# Reading a Helical Interface: Questions on a Phasin Minibinder

## The starting design and how it sits

The target is a phasin family protein from Sphingomonadales; the sequence shown may be only one domain of it. Phasins are best known as proteins that coat the storage granules in which bacteria keep polyester reserves.

Target sequence: MASHTENAMASGKATMEQVATKSREALESGMKSVDEMSSMAKGNVEAMLASSKTAAAGIEAIAKQVSDFSRKSFEEVTAAARAMTTVKTPNELMQLQNDFAKTQFDAAVAEMSKLSEAVVKLMGEVFEPMQARATMATDKVKSMMTPGQ

The binder is a minibinder of 83 residues.

Starting design: SKEEEIERDEEIIRFAEEQVRQFARAAQATAAVIAEAAEEGDGESKVKMFFALVILVVLLQNILLNPLIIPLLRERIKKLKKQ

Predicted structure:
Amino acid sequence: MASHTENAMASGKATMEQVATKSREALESGMKSVDEMSSMAKGNVEAMLASSKTAAAGIEAIAKQVSDFSRKSFEEVTAAARAMTTVKTPNELMQLQNDFAKTQFDAAVAEMSKLSEAVVKLMGEVFEPMQARATMATDKVKSMMTPGQ
Amino acid sequence: SKEEEIERDEEIIRFAEEQVRQFARAAQATAAVIAEAAEEGDGESKVKMFFALVILVVLLQNILLNPLIIPLLRERIKKLKKQ
């Protein structure tokens, strides 16, 4: 009687302990998964915010570069126009305008090259954080497809 | 003489006015090239668009140049006639 009762109680206790352990492991696994998803979502929001701030600052810098070029160009055109009032013939005016056009072509090529470089650099700075988040999202999906390993 | 200076300035004004029209036509044609290149979107069209934009900037600067010269010369003519 006592021997059977002790065995039955020990077996039941072992079974309950096994269920409690499995339940605890499932809760801890679930809480870890929620924590990982929350951390991923926070990282995505932070990356989007950083990209937005970088884009705004870069666009402002590019706009200032264009504005500075426009102001300098207007000053140069104005100075050139004043100098051109000294010509005595239409042929002299044509020659000075051709010389000015050659100089301005070189300046415009240089400025457009600088602008192109600034735009490419900004695009890279905006997209780099998003590429990192895409890689992490892909790895997370793969880990969810193979649970328990 | 004053009459000679006035005639020269008036001749230069007429030339500058014609140049504005010629540069404006060239700028319009260049803008059409840019619009066509933007629609095509391939690598060769991007190079064409880059240099067409440079040319347009230069043309617009030259279009601006002549309207700045004309009033300066008209003021000089007005001053010469007052003497």

The structures and the effects on binding described here are all computed: reasonable guesses from a structure prediction model, presumably, but not laboratory results.

In the modelled complex, two binder helices lie against a mostly helical, largely oily surface of the target. On the first helix, binder Ile12 meets the target loop at Val87, Lys88 and Thr89, and Phe15 sits against target Pro90, Leu93 and Met94. Binder Arg8 lies near target Lys88, a pairing of like charges. The second helix supplies most of the contact. Its Phe50, Val54 and Val58 cover target residues from Ala101 to Met112, while Leu64, Leu65, Leu68 and Ile69 cover Phe74, Val77, Ala81 and Met84. Polar links are few: binder Gln61 hydrogen-bonds to target Ser73 and Gln104, Asn66 to Gln97, and the Arg76 side chain to the backbone of Thr85.

Each question below compares a variant with the parent sequence, meaning the best design so far.

## The first helix's start and the second helix's middle

Binder Glu10, on the first helix, has no steady contact with the target. Judge the Glu10Gln variant: does predicted binding to the target drop?

Prediction: No, it holds about steady, and the parent sequence stays. Gln10 also finds no steady partner. Elsewhere, Arg8 is no longer close to target Lys88, and binder Leu68 loses its contact with Ala81. Removing a charge that faces no target residue probably matters little.

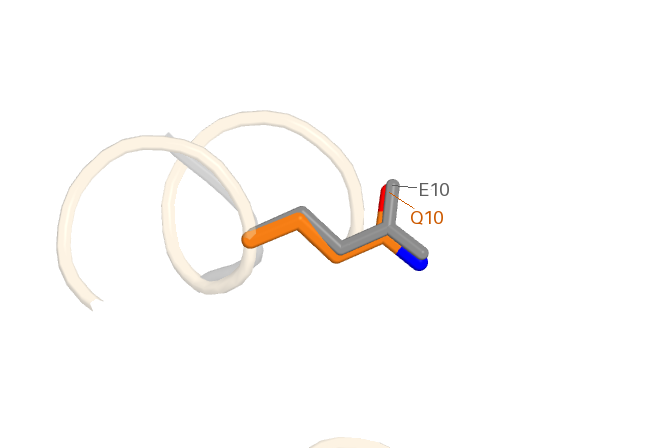
Close-up of Glu10Gln, with the old side chain in gray and the new one in orange; target residues are blue in these views, but none is close enough to be drawn here. These views use one predicted model apiece and draw its polar contacts as dashes; the text goes by what most predictions agree on, which may be fewer bonds.

Two substitutions now come together on the second helix: Gln61Thr and Leu68Tyr. Gln61 hydrogen-bonds to target Ser73 and Gln104 and rests on Val77; Leu68 covers Val77 and Ala81. If we make both, do we lose predicted affinity?

Prediction: Yes, affinity falls, and the parent sequence is kept. The model does not settle on a trustworthy placement, so no new contacts can be read. Threonine is shorter than glutamine and tyrosine bulkier than leucine, but this pair cannot show which change matters.

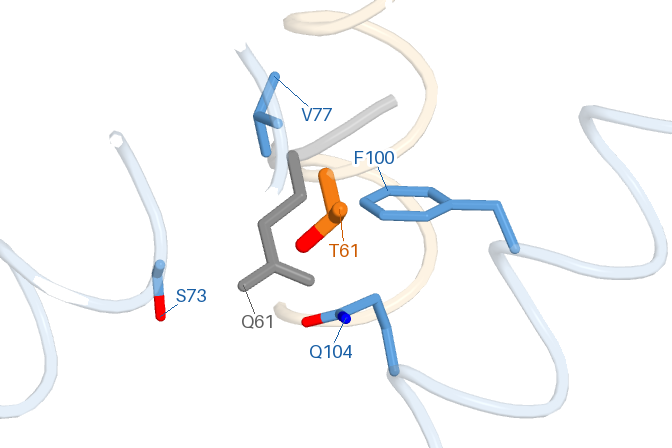
Close-up of Gln61Thr, with the variant laid onto the earlier design's pose, near target Ser73, Val77, Phe100 and Gln104.

Binder Leu53, on the second helix, only grazes target Met112. If it isn't too much trouble, could you say whether Leu53Lys is likely to hurt the interaction with the target?

Prediction: Yes, it likely hurts it, so the parent sequence is unchanged. The variant's pose is too uncertain to give new contacts. A positive charge beside an oily methionine may be unwelcome in this version of the design, although so slight a contact does not fully explain the loss.

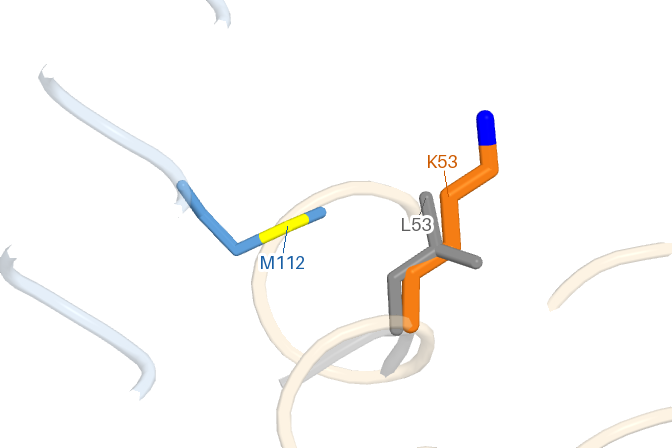
Close-up of Leu53Lys, with the variant laid onto the earlier design's pose, near target Met112.

Gln61 returns, this time alone. In the parent sequence it bonds to target Ser73 and Gln104 and packs against Val77. If Gln61Ser were made, would you call the result a stronger or weaker binder by prediction?

Prediction: Weaker, and the parent sequence remains. No reliable arrangement emerges for Ser61. Serine is polar, as glutamine is, but much shorter, so it probably cannot replace both the hydrogen bonds and the packing. With nothing else altered, this drop belongs to position 61.

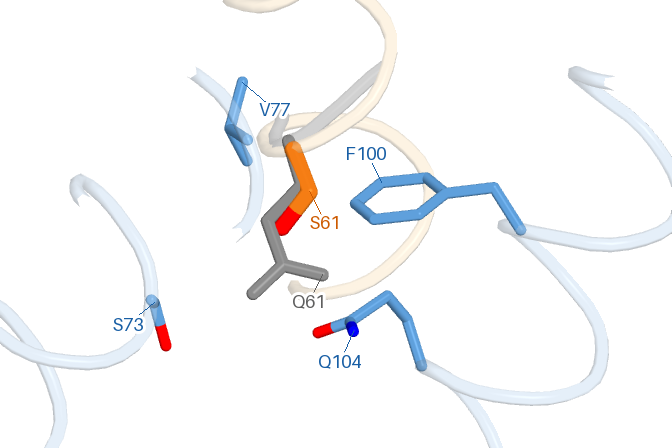
Close-up of Gln61Ser, with the variant laid onto the earlier design's pose, near target Ser73, Val77, Phe100 and Gln104.

## Around target Ala81, Phe69 and Pro90

Binder Ile69, on the second helix, packs against target Ala81 and Met84. Judge the Ile69Val variant: does predicted binding drop?

Prediction: Yes, it drops, and the parent sequence carries on. The model offers no dependable contacts for Val69. Valine is just as oily but one carbon smaller, so the likeliest reading is that it fills the space beside Ala81 and Met84 less well.

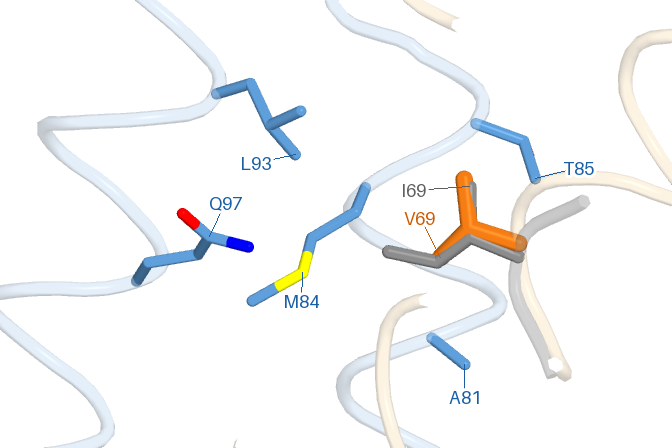
Close-up of Ile69Val near target Ala81, Met84, Thr85, Leu93 and Gln97.

Binder Val57, also on the second helix, makes only light contact with target Phe69 and Ala108. If we make Val57Thr, do we lose predicted affinity?

Prediction: Yes, affinity falls, and the parent sequence stands. The pose is not clear enough to say what Thr57 touches. Threonine is close to valine in size, so the added polarity is the likelier problem beside two nonpolar target residues.

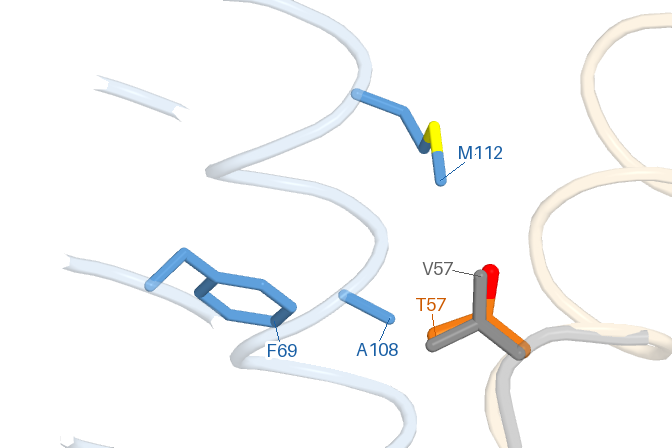
Close-up of Val57Thr near target Phe69, Ala108 and Met112.

The next variant joins the two helices: Phe15Trp on the first and Leu68Met on the second. Phe15 packs against target Pro90, Leu93 and Met94; Leu68 covers Val77 and Ala81. Could you say, if it isn't too much trouble, whether the pair is likely to hurt the interaction?

Prediction: Yes, it likely does, and the parent sequence is retained. Neither new side chain is placed with confidence. Tryptophan is larger than phenylalanine and methionine more flexible than leucine, but the loss cannot be assigned to either one.

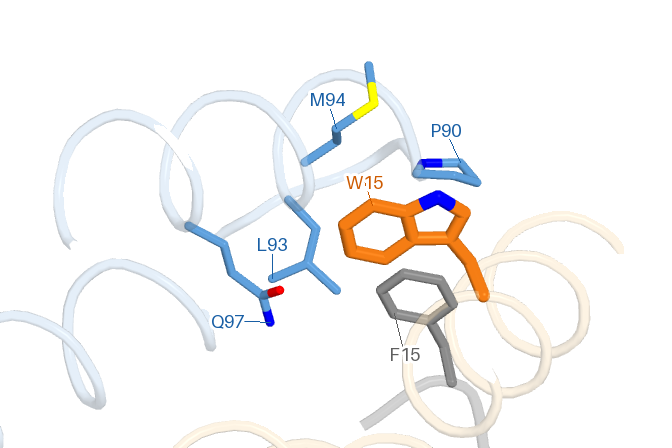
Close-up of Phe15Trp near target Pro90, Leu93, Met94 and Gln97.

Now Phe15 changes alone, from the same starting contacts with target Pro90, Leu93 and Met94. If Phe15Ser were made, would the predicted binder be stronger or weaker?

Prediction: Weaker, so the parent sequence holds its place. The computed complex is again too unsure for contacts to be listed. Serine is small and polar, and it probably gives up most of the oily surface that the aromatic ring offers to this patch.

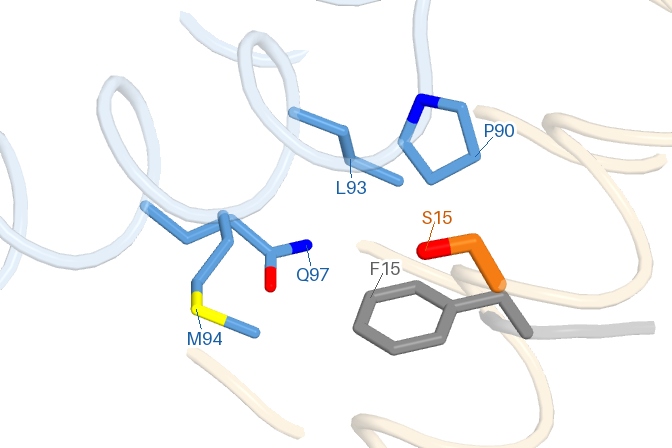
Close-up of Phe15Ser near target Pro90, Leu93, Met94 and Gln97.

## Around target Gln97, Phe105 and Thr85

Again one substitution falls on each helix: Gln19Arg and Phe51Tyr. Gln19 only brushes target Gln97, and Phe51 has no steady contact. Judge this variant: does predicted binding to the target drop?

Prediction: No, it climbs, and by a large margin. This variant becomes the new parent sequence. Arg19 now hydrogen-bonds to target Gln97 and Asn98, and Tyr51 packs against Phe105. The longer, charged arginine probably suits the polar pair, and the tyrosine ring suits an aromatic neighbor. Because they arrive together, their shares of the gain are unknown.

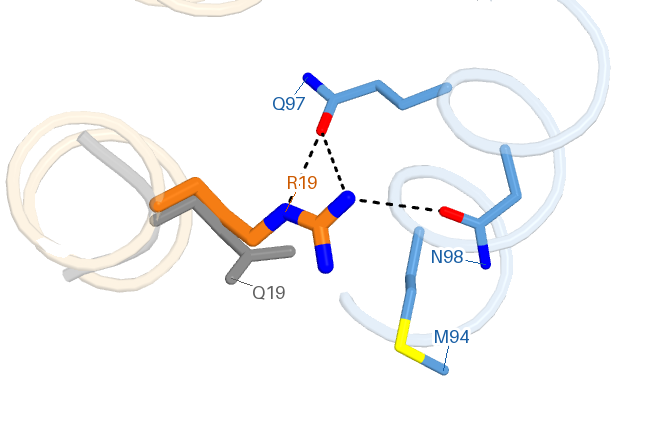
Close-up of Gln19Arg near target Met94, Gln97 and Asn98.

Binder Leu73, late in the second helix, packs against target Thr85. If we make Leu73Tyr in the new parent sequence, do we lose predicted affinity?

Prediction: No, affinity is roughly kept, without a gain, so the parent sequence does not change. The Tyr73 side chain hydrogen-bonds to the backbone of target Met84 and Val87 and still packs against Thr85. Meanwhile, binder Leu68 loses its contact with Ala81. Perhaps the new polar links and the lost packing offset each other.

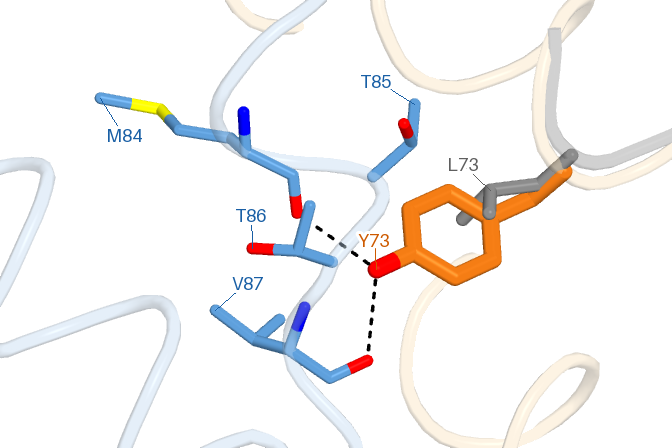
Close-up of Leu73Tyr near target Met84, Thr85, Thr86 and Val87.

Binder Leu65 lies in the thick of the second helix's contacts, touching target Val77, Ala80, Ala81, Met84 and Gln97. Is Leu65Phe, if I may ask, likely to hurt the interaction with the target?

Prediction: Yes, and badly. The parent sequence stays. The model cannot place Phe65 convincingly. Phenylalanine is oily too, so polarity is not the issue; its bulkier ring probably does not fit where leucine is already surrounded by target residues.

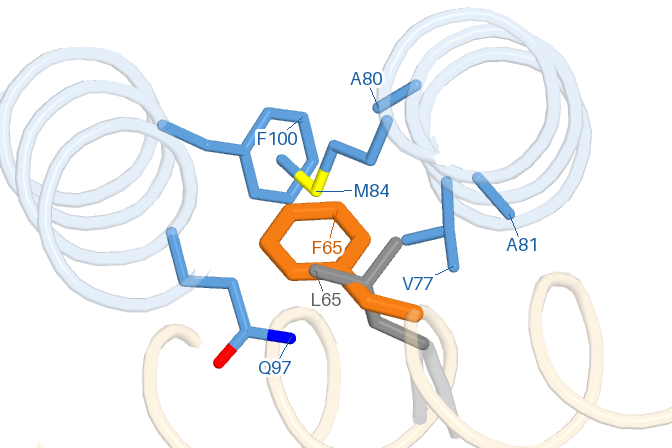
Close-up of Leu65Phe, with the variant laid onto the earlier design's pose, near target Val77, Ala80, Ala81, Met84, Gln97 and Phe100.

Binder Ala32, on the first helix, has no steady contact with the target. If Ala32Glu were made, would you predict a stronger or weaker binder?

Prediction: Neither; it is comparable to before, and the parent sequence remains. Glu32 also touches nothing steadily. A new charge away from the target has little there to attract or repel.

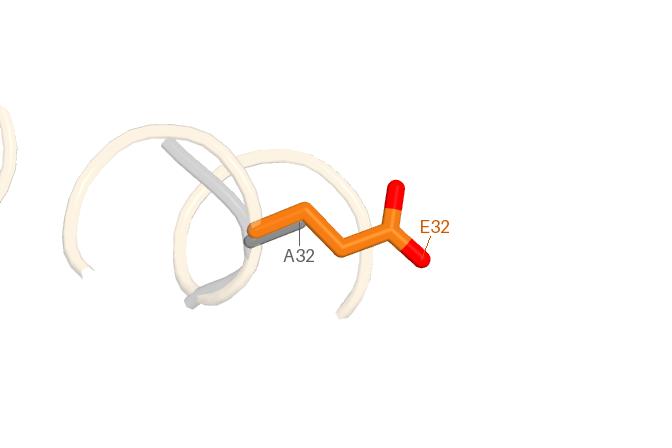
Close-up of Ala32Glu, with no target residue close enough to be drawn.

## Around target Ala101 and Met112

Binder Asn62, on the second helix, barely reaches target Gln97 and Ala101. Judge the Asn62Leu variant: does predicted binding drop?

Prediction: No, it rises greatly, and this variant takes over as the parent sequence. Leu62 now packs against target Ala101. An oily side chain probably suits a small nonpolar neighbor better than asparagine does. Since this is the only substitution, the predicted gain comes from position 62.

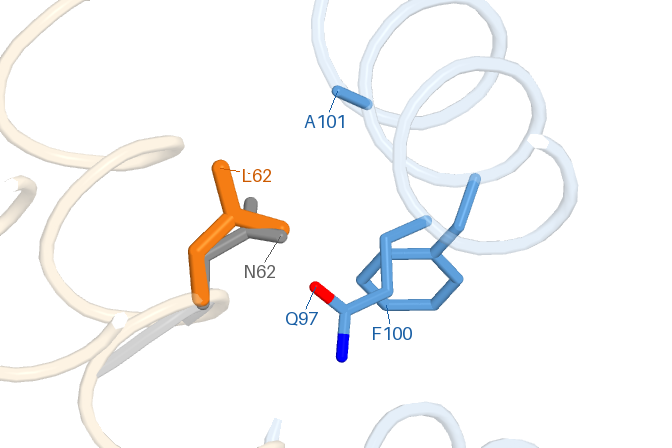
Close-up of Asn62Leu near target Gln97, Phe100 and Ala101.

In the new parent sequence, binder Leu53 packs against target Met112 and Val57 against Phe69. If we make Leu53Lys and Val57Ile together, do we lose predicted affinity?

Prediction: No, affinity is about the same, and the parent sequence is not replaced. Lys53 keeps its contact with Met112, perhaps through the oily part of its chain. Ile57 stays on Phe69 and adds Met112, as a slightly larger oily side chain might. The pair alone cannot show whether one change masks the other.

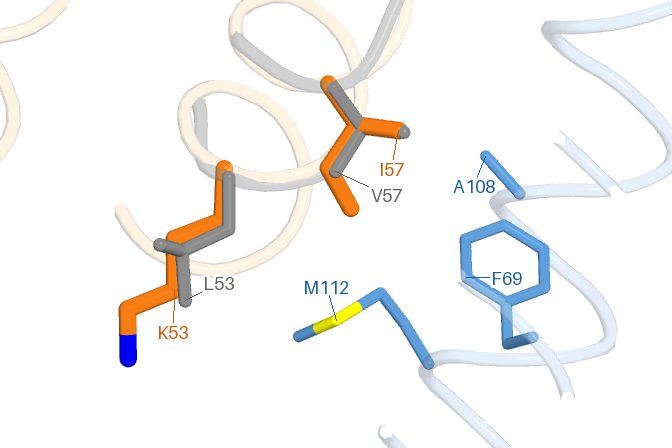
Close-up of Val57Ile and Leu53Lys near target Phe69, Ala108 and Met112.

Next come Val54Ala and Leu68Ile, both on the second helix. Val54 packs against target Phe105, Ala108, Val109 and Met112; Leu68 covers Val77 and Ala81. Would this pair be likely, in your view, to hurt the interaction?

Prediction: No, the interaction probably stays about the same, and so does the parent sequence. Ala54 keeps only Phe105, and Ile68 only Ala81. Leu65 also loses Gln97. In return, Arg19 hydrogen-bonds to target Asn98, Tyr51 reaches Val109 and Ile55 reaches Phe105. These gains may make up for the smaller alanine.

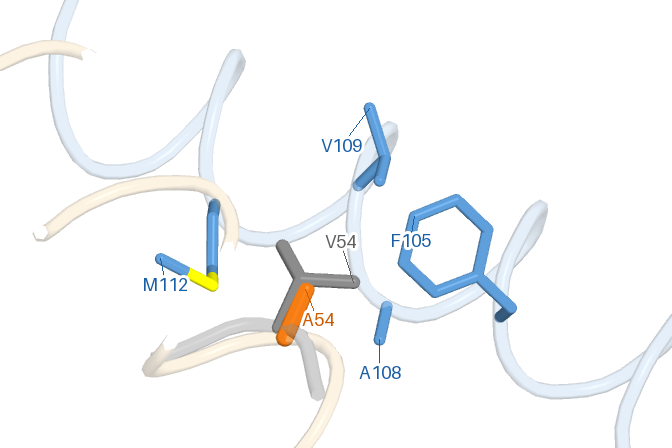
Close-up of Val54Ala near target Phe105, Ala108, Val109 and Met112.

Val54Ala comes back, now beside Lys82Ala near the end of the second helix. Val54 has the same four target neighbors as before, and Lys82 has no steady contact. Is the predicted binder stronger or weaker?

Prediction: Neither; the two are comparable, and the parent sequence stays. Ala54 again keeps only Phe105, and Ala82 touches nothing steadily. Tyr51 gains target Val109, Ile55 gains Phe105 and Val57 gains Ala108. Neighboring side chains probably cover part of what alanine gives up.

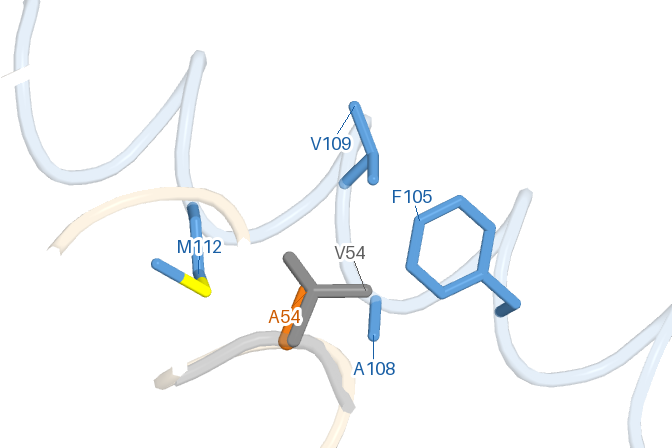
Close-up of Val54Ala, with the old binder laid onto the new pose, near target Phe105, Ala108, Val109 and Met112.

Leu53, which packs against target Met112, now changes by itself. Judge the Leu53Lys variant in the present parent sequence: does predicted binding drop?

Prediction: No, it holds about steady, and the parent sequence is kept. Lys53 barely meets Met112. The same substitution weakens the starting design, so its cost seems to depend on the rest of the binder; perhaps the improved interface relies less on this edge.

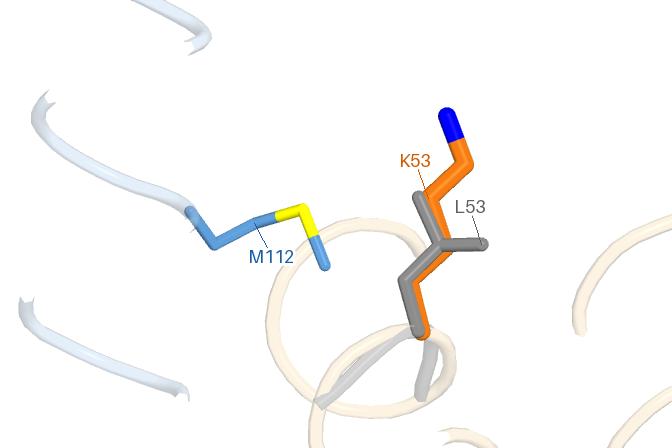
Close-up of Leu53Lys near target Met112.

Val57 also changes by itself, from its contact with target Phe69. If we make Val57Ile, do we lose predicted affinity?

Prediction: No, affinity is about level, and the parent sequence is unchanged. Ile57 keeps Phe69 and adds Met112. The larger oily side chain is accepted, but the extra contact brings no clear predicted benefit.

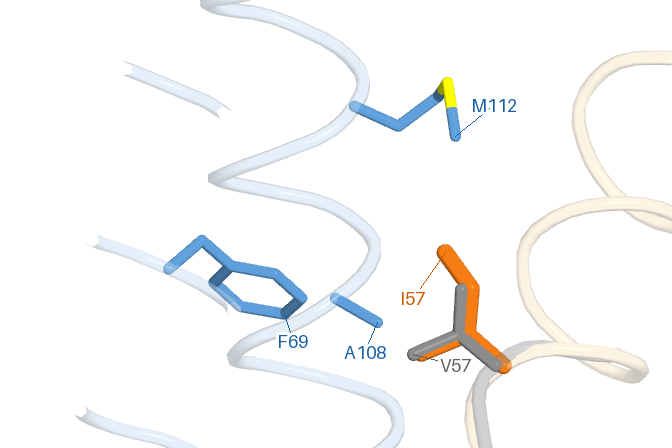
Close-up of Val57Ile near target Phe69, Ala108 and Met112.

## The final design and what this target wants

The overall best is the design carrying Gln19Arg, Phe51Tyr and Asn62Leu, predicted to bind far more strongly than the starting design.

Final design: SKEEEIERDEEIIRFAEERVRQFARAAQATAAVIAEAAEEGDGESKVKMFYALVILVVLLQLILLNPLIIPLLRERIKKLKKQ

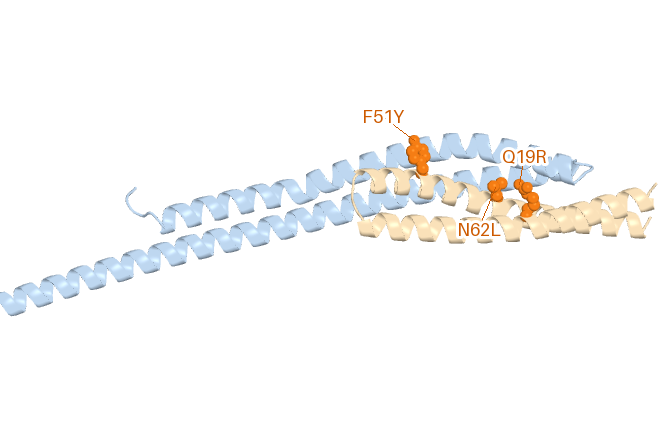
The whole final complex, with the target in pale blue, the binder in pale orange, and the side chains that differ from the start shown as orange spheres.

The predictions favor a binder that covers this target's oily helical surface with closely fitted side chains and adds polar groups only where the target has partners for them.

On the first helix, they favor phenylalanine at position 15, against Pro90, Leu93 and Met94. Serine alone weakens the design; tryptophan appears only alongside another change, so its own effect is unsettled. Arginine at 19, near Gln97, and tyrosine at 51 on the second helix, against Phe105, are favored as a pair.

Along the second helix, glutamine at 61 looks important for Ser73 and Gln104, and serine is a poor stand-in. Leucine is favored at 62, against Ala101, and at 65, where phenylalanine is predicted to be very costly. Isoleucine at 69 is favored over valine. Position 57 accepts valine or isoleucine but not, in the starting design, threonine.

Other places look more forgiving. Leucine and tyrosine are about equal at 73. Alanine at 54 is tolerated in two paired variants. Lysine at 53 costs binding in the starting design but not in the improved one. Position 68 was only ever changed in company, so its needs remain open. Swaps at 10 and 32, which have no steady target contact, change little.

What to avoid, on these predictions, is trimming or overfilling the well-packed positions, shortening Gln61, or setting a polar group against the oily surface near Phe69.